The nanobody covered a patch of its target, a bacterial plasmid stabilization system protein, where the N-terminal strand ran beside a helical surface. The strand offered backbone groups for hydrogen bonding and aliphatic side chains to pack against, while the helices presented a mix of polar and hydrophobic residues. The structures here were all modelled, so every effect on binding is a prediction rather than a measurement.

Target sequence: MKIVQILQSRKFDKQYKKLPDDIKKAYQKQLGFLLSDSQHPSLNMKKLQGEDNIWECRINISYRFTFQFENNIIYLRSIGTHSILKFPLILS

Starting nanobody, numbered sequentially along the chain: QVQLVESGGGLVQPGGRLRLSCAASGFTVNPPLMQWYRQSPGTERELVAAIGLSGRSTDYGDSVKGRFTISRDNAKTTVYLEMNSLKPEDTATYYCSAYALAKYYWGRGTQVTVSS

Co-folded model of the target and the binder:
């Protein structure tokens, strides 16, 4: 995956600010894996069902983030606990 | 606080080479994405090169492919741009950027002038 730009939704920004500091660091590590090797097993990257080009990556046992990517740009949509995965349409 | 400082710019003849450095400080972890941009007066800022955390994922603007090489040293939190076969069209202010901690950071830029 060749990524030249990262964009963030306002929702992502609000959710990120609320994260504990250790989760912020873990997110940055996982983003580094995503940009270097999207097949890295700790990412547990998977496409969200019923959504065009929306993906989920694991941060740890409890935390996830979601994004779209196209034309070498990642658009970060949401970050938080497992509950964001149950209702992805509400998070948009 | 976070700071990016570019260096290594200067005046060089066509066909010459330069090496730019961007020293990053104030980051608690290495930025997952670092980039070089350039801008000439009267033009839009243009992506030159991008590099991921491992240093293995790289990309380049079409006008510099094969001539420029981006690299990084994570122990020093520094990104480099090796510029070879320089042309007058490469004349610009070169800016370092980093994405980290859900934000973009920018340096002040360093001038590169390619002229006879």
């Amino acid at each position: 995956m060749k990524i030249v730009q990262i964009l963030q939704s306002r929702k992502f920004d609000k959710q990120y600010k609320k994260l504990p500091d250790d989760i912020k660091k873990a997110y940055q590590k996982q983003l580094g894996f995503l940009l270097s090797d999207s097949q890295h097993p700790s990412l547990n990257m998977k496409k969200l069902q019923g959504e065009d080009n929306i993906w989920e990556c694991r941060i740890n046992i409890s935390y996830r983030f979601t994004f779209q990517f196209e034309n070498n740009i990642i658009y970060l949509r949401s970050i938080g606990t497992h509950s964001i995965l149950k209702f992805p349409l509400i998070l948009s | 606080q976070v700071q990016l400082v570019e260096s290594g710019g200067g005046l060089v003849q066509p066909g010459g080479r330069l090496r730019l450095s961007c020293a990053a400080s104030g980051f608690t972890v290495n930025p997952p994405l670092m980039q070089w941009y350039r801008q000439s007066p009267g033009t839009e800022r243009e992506l030159v090169a991008a590099i991921g955390l491992s240093g293995r994922s790289t990309d380049y603007g079409d006008s510099v492919k094969g001539r420029f090489t981006i690299s990084r040293d994570n122990a020093k939190t520094t990104v480099y741009l090796e510029m070879n076969s320089l042309k007058p069209e490469d004349t610009a202010t070169y800016y370092c950027s980093a994405y980290a901690l859900a934000k973009y950071y920018w340096g002040r830029g360093t001038q590169v002038t390619v002229s006879s």

Along the strand, the nanobody's L47, A50 and D59 gathered around target V4, and its Q35 and Y104 hydrogen-bonded to the backbone of target V4 and I6, respectively. Binder L33, Y99 and Y104 packed against I6. On the helical side, binder V29, P32 and L101 met target Q28, while L53 and S54 of CDR2 reached target G32 and S36.

With A50I in place, predicted binding was weaker than for the starting design. The CDR2 alanine had rested against target V4, and the isoleucine mutant could not be placed on the target with confidence. Other binder side chains already surrounded that valine, so there may have been little room for a larger, branched one.

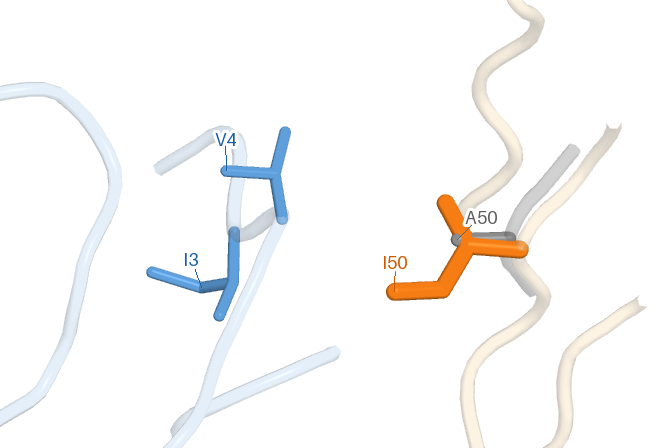
The A50I swap beside target I3 and V4, with the old side chain in gray, the new one in orange and target residues in blue. In every panel, a dashed line is a polar contact in that particular model; the text follows the consensus of the predictions, so the two can differ.

For the L53Q mutant, modelled binding was weaker than that of the starting design. Binder L53 had lain over target G32, where the lack of a side chain leaves the helix surface open to a hydrophobic neighbour. A polar amide was probably a poorer cover for that spot, though the mutant gave no reliable pose in which to check.

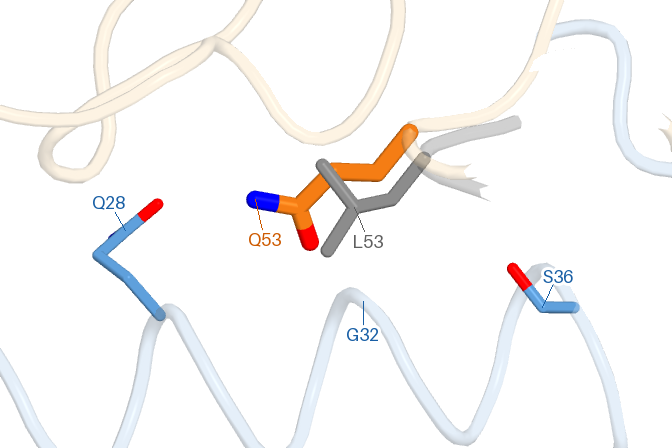
The L53Q swap with target Q28, G32 and S36.

Against the starting design, the mutant combining A100T, L101F, A102D and Y104L lost heavily on predicted affinity. In the original CDR3, A100 only grazed target Q28, but L101 packed against that residue and bonded to it through the backbone. Binder A102 made a backbone hydrogen bond to target Q8 and touched target Y16, and Y104 held the strand at target I6. No dependable binding mode emerged after the swaps. Putting a charge against Y16 and removing the tyrosine's hydrogen bond were both plausible costs, but their effects could not be separated from the rest.

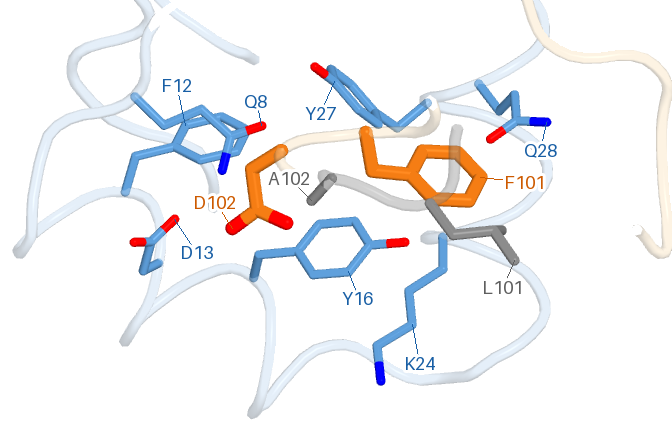
The L101F and A102D swaps, laid onto the earlier design's pose, with target Q8, F12, Y16, K24 and Q28.

With S54N, A100L, L101Y and Y104S together, binding was predicted to be weaker than at the start. Binder L100 now packed against target Q28, and Y101 kept the leucine's contacts while adding packing on target K24 and a backbone hydrogen bond to target Y16. However, N54 gave up the bond to target S36, and S104 no longer held target I6. Binder V29, P32 and L53 also lost their packing on target Q28, L31 and G32, respectively. The gains in CDR3 apparently did not repay losses spread over all three loops.

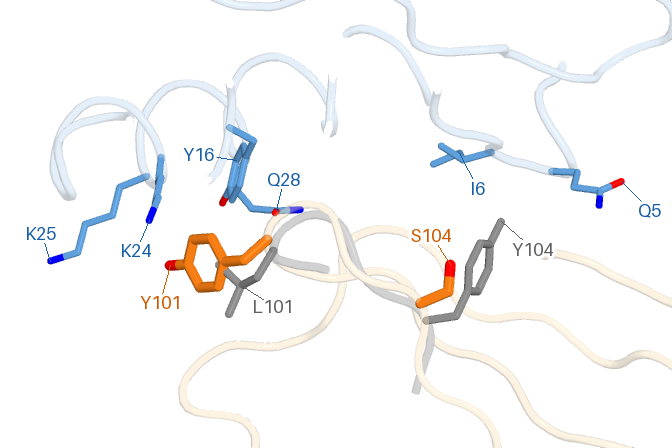
The L101Y and Y104S swaps with target Q5, I6, Y16, K24 and Q28.

In the case of Y99L, computed binding was far weaker than that of the starting design. This CDR3 tyrosine had bridged strand and helix, packing against target I6, Q8 and L31 and hydrogen-bonding to Q8 and Y27. Leucine is shorter and has no hydroxyl, so it presumably could not span that gap, and the model left its placement uncertain.

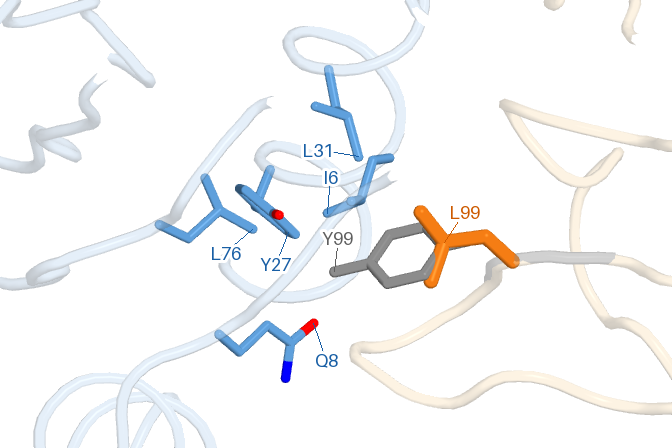
The Y99L swap, laid onto the earlier design's pose, with target I6, Q8, Y27, L31 and L76.

Set against the starting design, A102F lost by a wide margin on predicted affinity. The alanine had sat against target Y16, close enough for its backbone to bond to target Q8. An aromatic ring can be a good partner for a tyrosine, but it needs space. No convincing pose was found, and the likely explanation was that the ring kept CDR3 from seating.

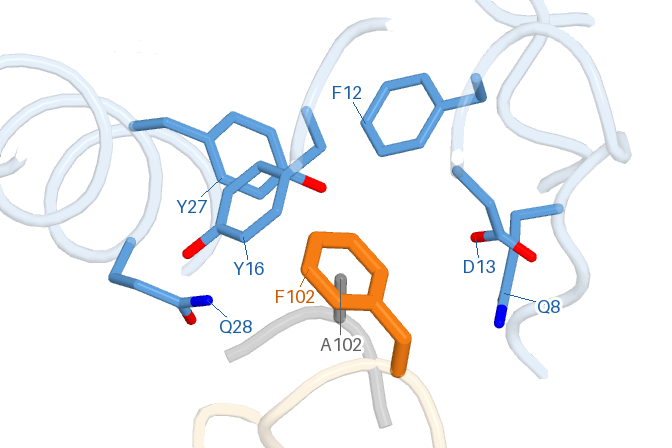
The A102F swap with target Q8, F12, D13, Y16 and Y27.

With P32F in CDR1, expected binding was much weaker than for the starting design. The proline had packed against Q28 and L31 on the target helix, whereas the mutant had no well-defined position on the target. The loop probably lay too near the helix to accommodate a phenyl ring.

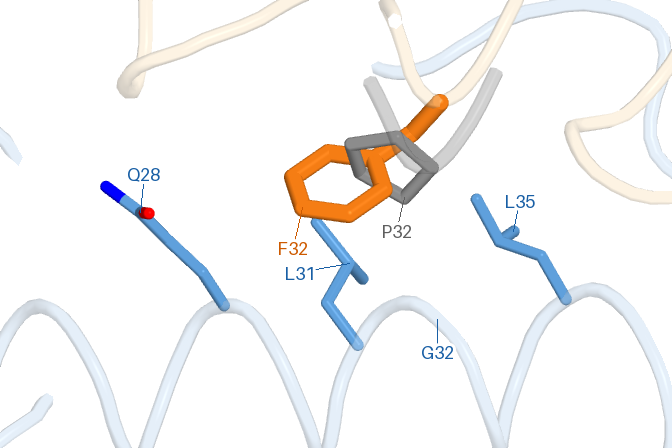
The P32F swap with target Q28, L31, G32 and L35.

For P32V, at the same position, predicted binding was stronger than that of the starting design. Valine kept the contacts with target Q28 and L31 and added one with G32. Taken with the phenylalanine result, this suggested a shallow site suited to a compact aliphatic group, although freeing the backbone from proline may also have helped. P32V was carried forward as the best design so far.

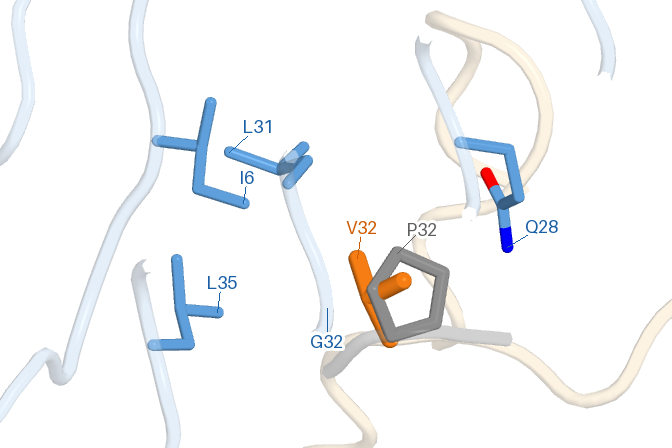
The P32V swap with target I6, Q28, L31, G32 and L35.

Against the P32V design, the Y99F mutant lost on predicted affinity. The ring still packed against target I6 and L31, but the hydrogen bonds to target Q8 and Y27 disappeared, as did the packing on Q8. Binder L33 also came away from target Q5, and binder A50 from target V4. Since the swap removed only a hydroxyl, it argued that this site rewarded the polar tip as well as the ring.

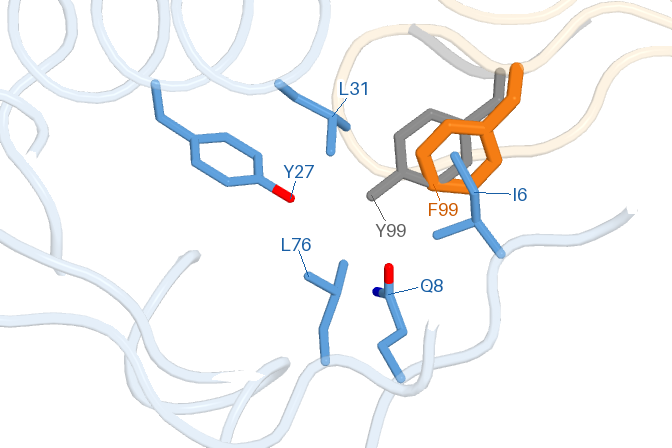
The Y99F swap with target I6, Q8, Y27, L31 and L76.

With L33I in place, modelled binding was far weaker than for the best design so far. The CDR1 leucine had been packing against Q5 and I6 of the target strand, and the isomer yielded no trustworthy complex. The two residues match in size and are similarly hydrophobic, which pointed to shape. Branching next to the backbone may have spoiled either the fit to the strand or the conformation of the loop.

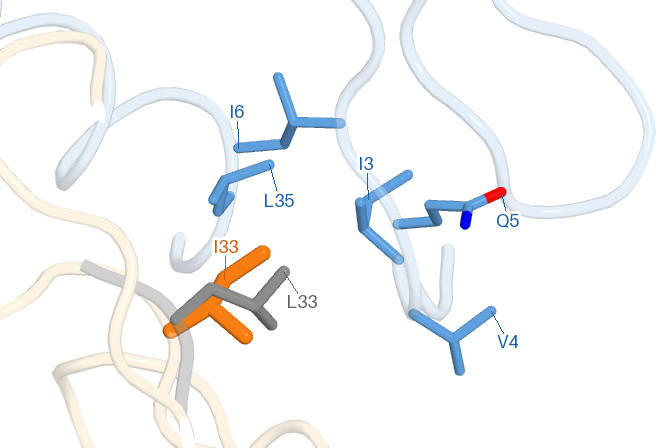
The L33I swap with target I3, V4, Q5, I6 and L35.

When Y104N was assessed, its predicted binding was weaker than that of the best design so far. Asparagine preserved the hydrogen bond to the backbone of target I6 but no longer packed against that residue. The bond alone thus seemed insufficient, with the tyrosine ring contributing by covering a hydrophobic part of the strand.

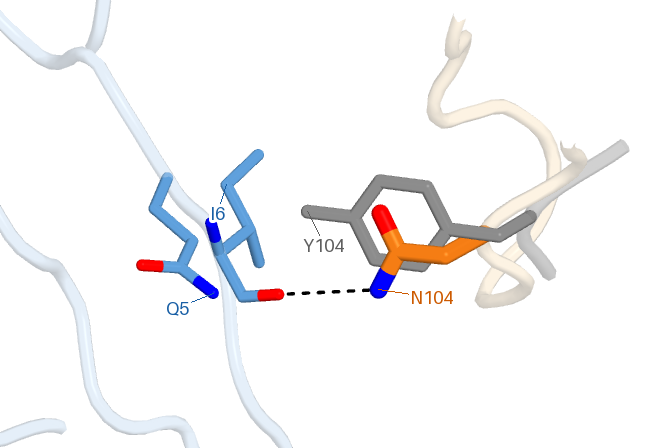
The Y104N swap with target Q5 and I6.

Compared with the best design so far, A102T lost a great deal of computed affinity. Threonine itself retained the backbone bond to target Q8 and the contact with target Y16, and the losses appeared in its neighbours. Binder Y99 lost its hydrogen bond to target Y27 and its packing on target L31, while the backbone of binder L101 lost a bond to Y16. Even a little extra bulk at 102 seemed enough to shift CDR3, in keeping with the phenylalanine result there.

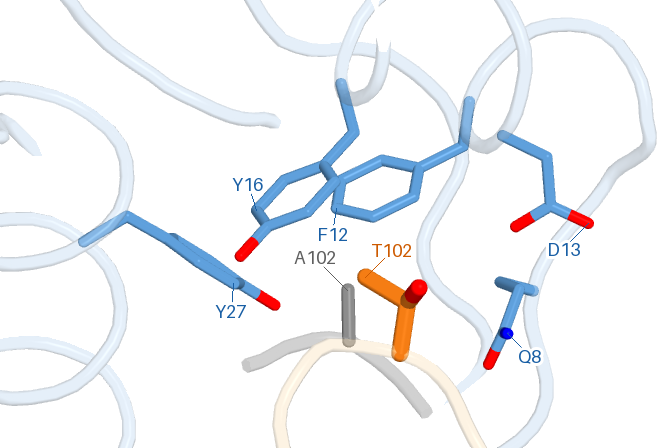
The A102T swap with target Q8, F12, D13, Y16 and Y27.

With G52A in CDR2, binding was predicted to be stronger than for the best design so far. Glycine had made no consistent contact, and the new methyl group only brushed target L35 and S36. So light a touch hardly explained the gain, though alanine may have begun to fill a gap or made the loop less flexible. G52A was kept alongside P32V.

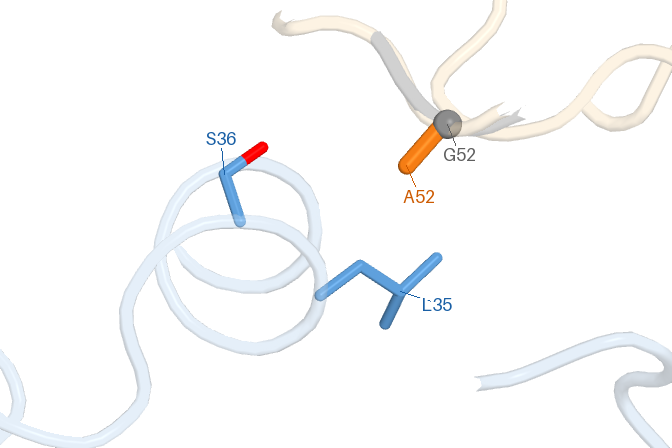
The G52A swap with target L35 and S36.

For the mutant carrying A52S, L53E, S57N and Y99F, modelled binding was weaker than that of the design with P32V and G52A. CDR2 gained polar contacts, as S52 bonded to target S36 and N57 to the backbone of target L35 and S36. Binder E53 only skimmed the surface, as the leucine had by this stage. Meanwhile F99 kept its packing but lacked the hydrogen bonds to target Q8 and Y27. Y99F had been unfavorable alone and was a reasonable suspect, although the other swaps could have contributed in either direction.

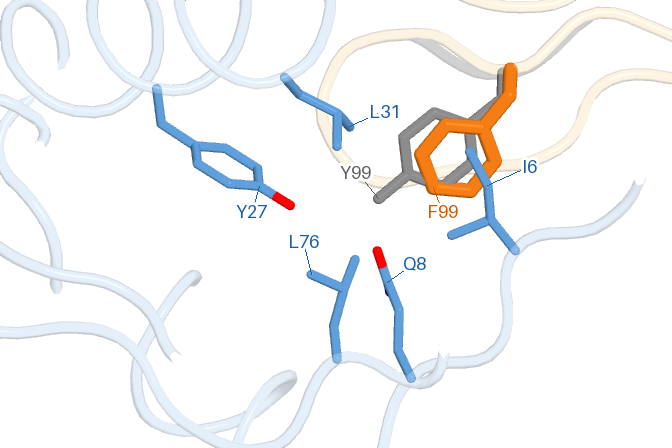
The Y99F swap of this combination, with target I6, Q8, Y27, L31 and L76.

Against the best design so far, the combination of V29A, Y99H, A100L and Y104K fell far behind on predicted affinity. Binder L100 gained packing on target Q28, but A29 no longer reached that residue, and the backbone of binder N30 lost its bond to it. H99 still touched target I6 and bonded to target Q8, yet made neither of the tyrosine's links to Y27 and L31 on the helix. K104 found no lasting partner. Weakening both tyrosine sites at once could account for the size of the loss, though no single swap was isolated.

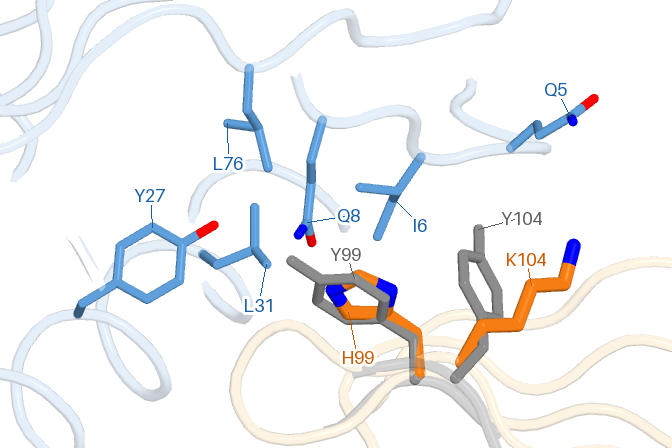
The Y99H and Y104K swaps with target Q5, I6, Q8, Y27 and L31.

With N30S, A52Y, S57N and D59I in place, predicted binding was stronger than for the best design so far, and all four were kept. Binder Y52 packed against target I3, L35 and S36 and hydrogen-bonded to the I3 backbone, linking the N-terminal segment to the helix that alanine had scarcely reached. N57 turned the serine's glancing contacts into packing and a hydrogen bond at target S36. I59 stayed on target V4, a natural partner for an aliphatic side chain, and added target K2, while S30 preserved the backbone bond to target Q28. Binder L33 lost its contact with target Q5, and binder A50 with V4. The broader CDR2 contact probably outweighed these losses, but the credit belonged to the set as a whole.

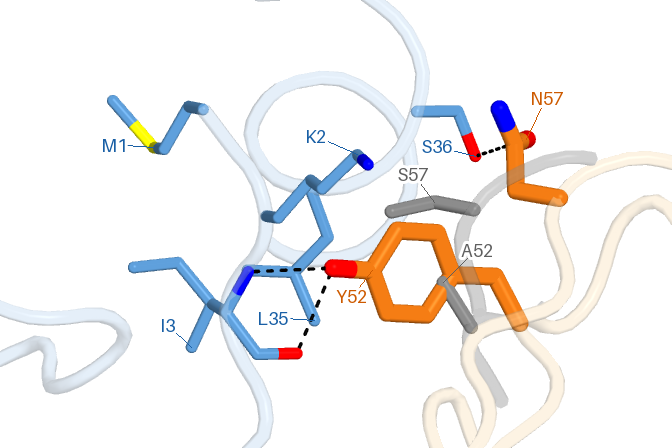
The A52Y and S57N swaps with target M1, K2, I3, L35 and S36.

That mutant was the best design overall, differing from the start by N30S, P32V, G52Y, S57N and D59I. It was predicted to bind far more strongly than the starting nanobody, and its interface was modelled with confidence.

Final sequence: QVQLVESGGGLVQPGGRLRLSCAASGFTVSPVLMQWYRQSPGTERELVAAIYLSGRNTIYGDSVKGRFTISRDNAKTTVYLEMNSLKPEDTATYYCSAYALAKYYWGRGTQVTVSS

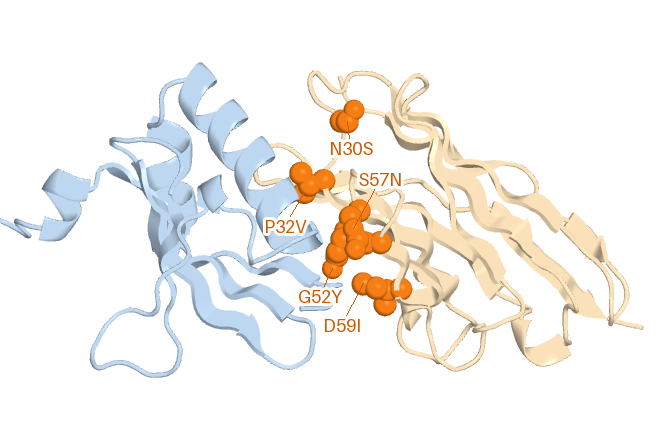
The whole final complex, with the target in pale blue, the binder in pale orange and the side chains that differ from the start as orange spheres.

The predictions favored a binder that held the target's strand and helical surface together. In CDR3 that meant tyrosine at 99, with its ring against target I6 and L31 and its hydrogen bonds to Q8 and Y27, and tyrosine at 104, which both packed against target I6 and bonded to its backbone. Between them, a small alanine at 102 sat against target Y16, and L101 covered target K24 and Q28. In CDR1 the preference was for a compact valine at 32 against the helix and leucine at 33 against the strand, with V29 and the backbone at 30 engaging target Q28. Binder Q35 and L47 held target V4. CDR2 had room to grow, and the favored combination was tyrosine at 52 between target I3 and L35, asparagine at 57 on target S36, and isoleucine at 59 over target V4.

The same predictions argued against extra bulk at binder positions 50 and 102, an aromatic ring at 32, isoleucine at 33, glutamine at 53, and giving up either the hydroxyl at 99 or the ring at 104. New contacts elsewhere did not rescue the predicted binding of any mutant that had replaced one of those two tyrosines.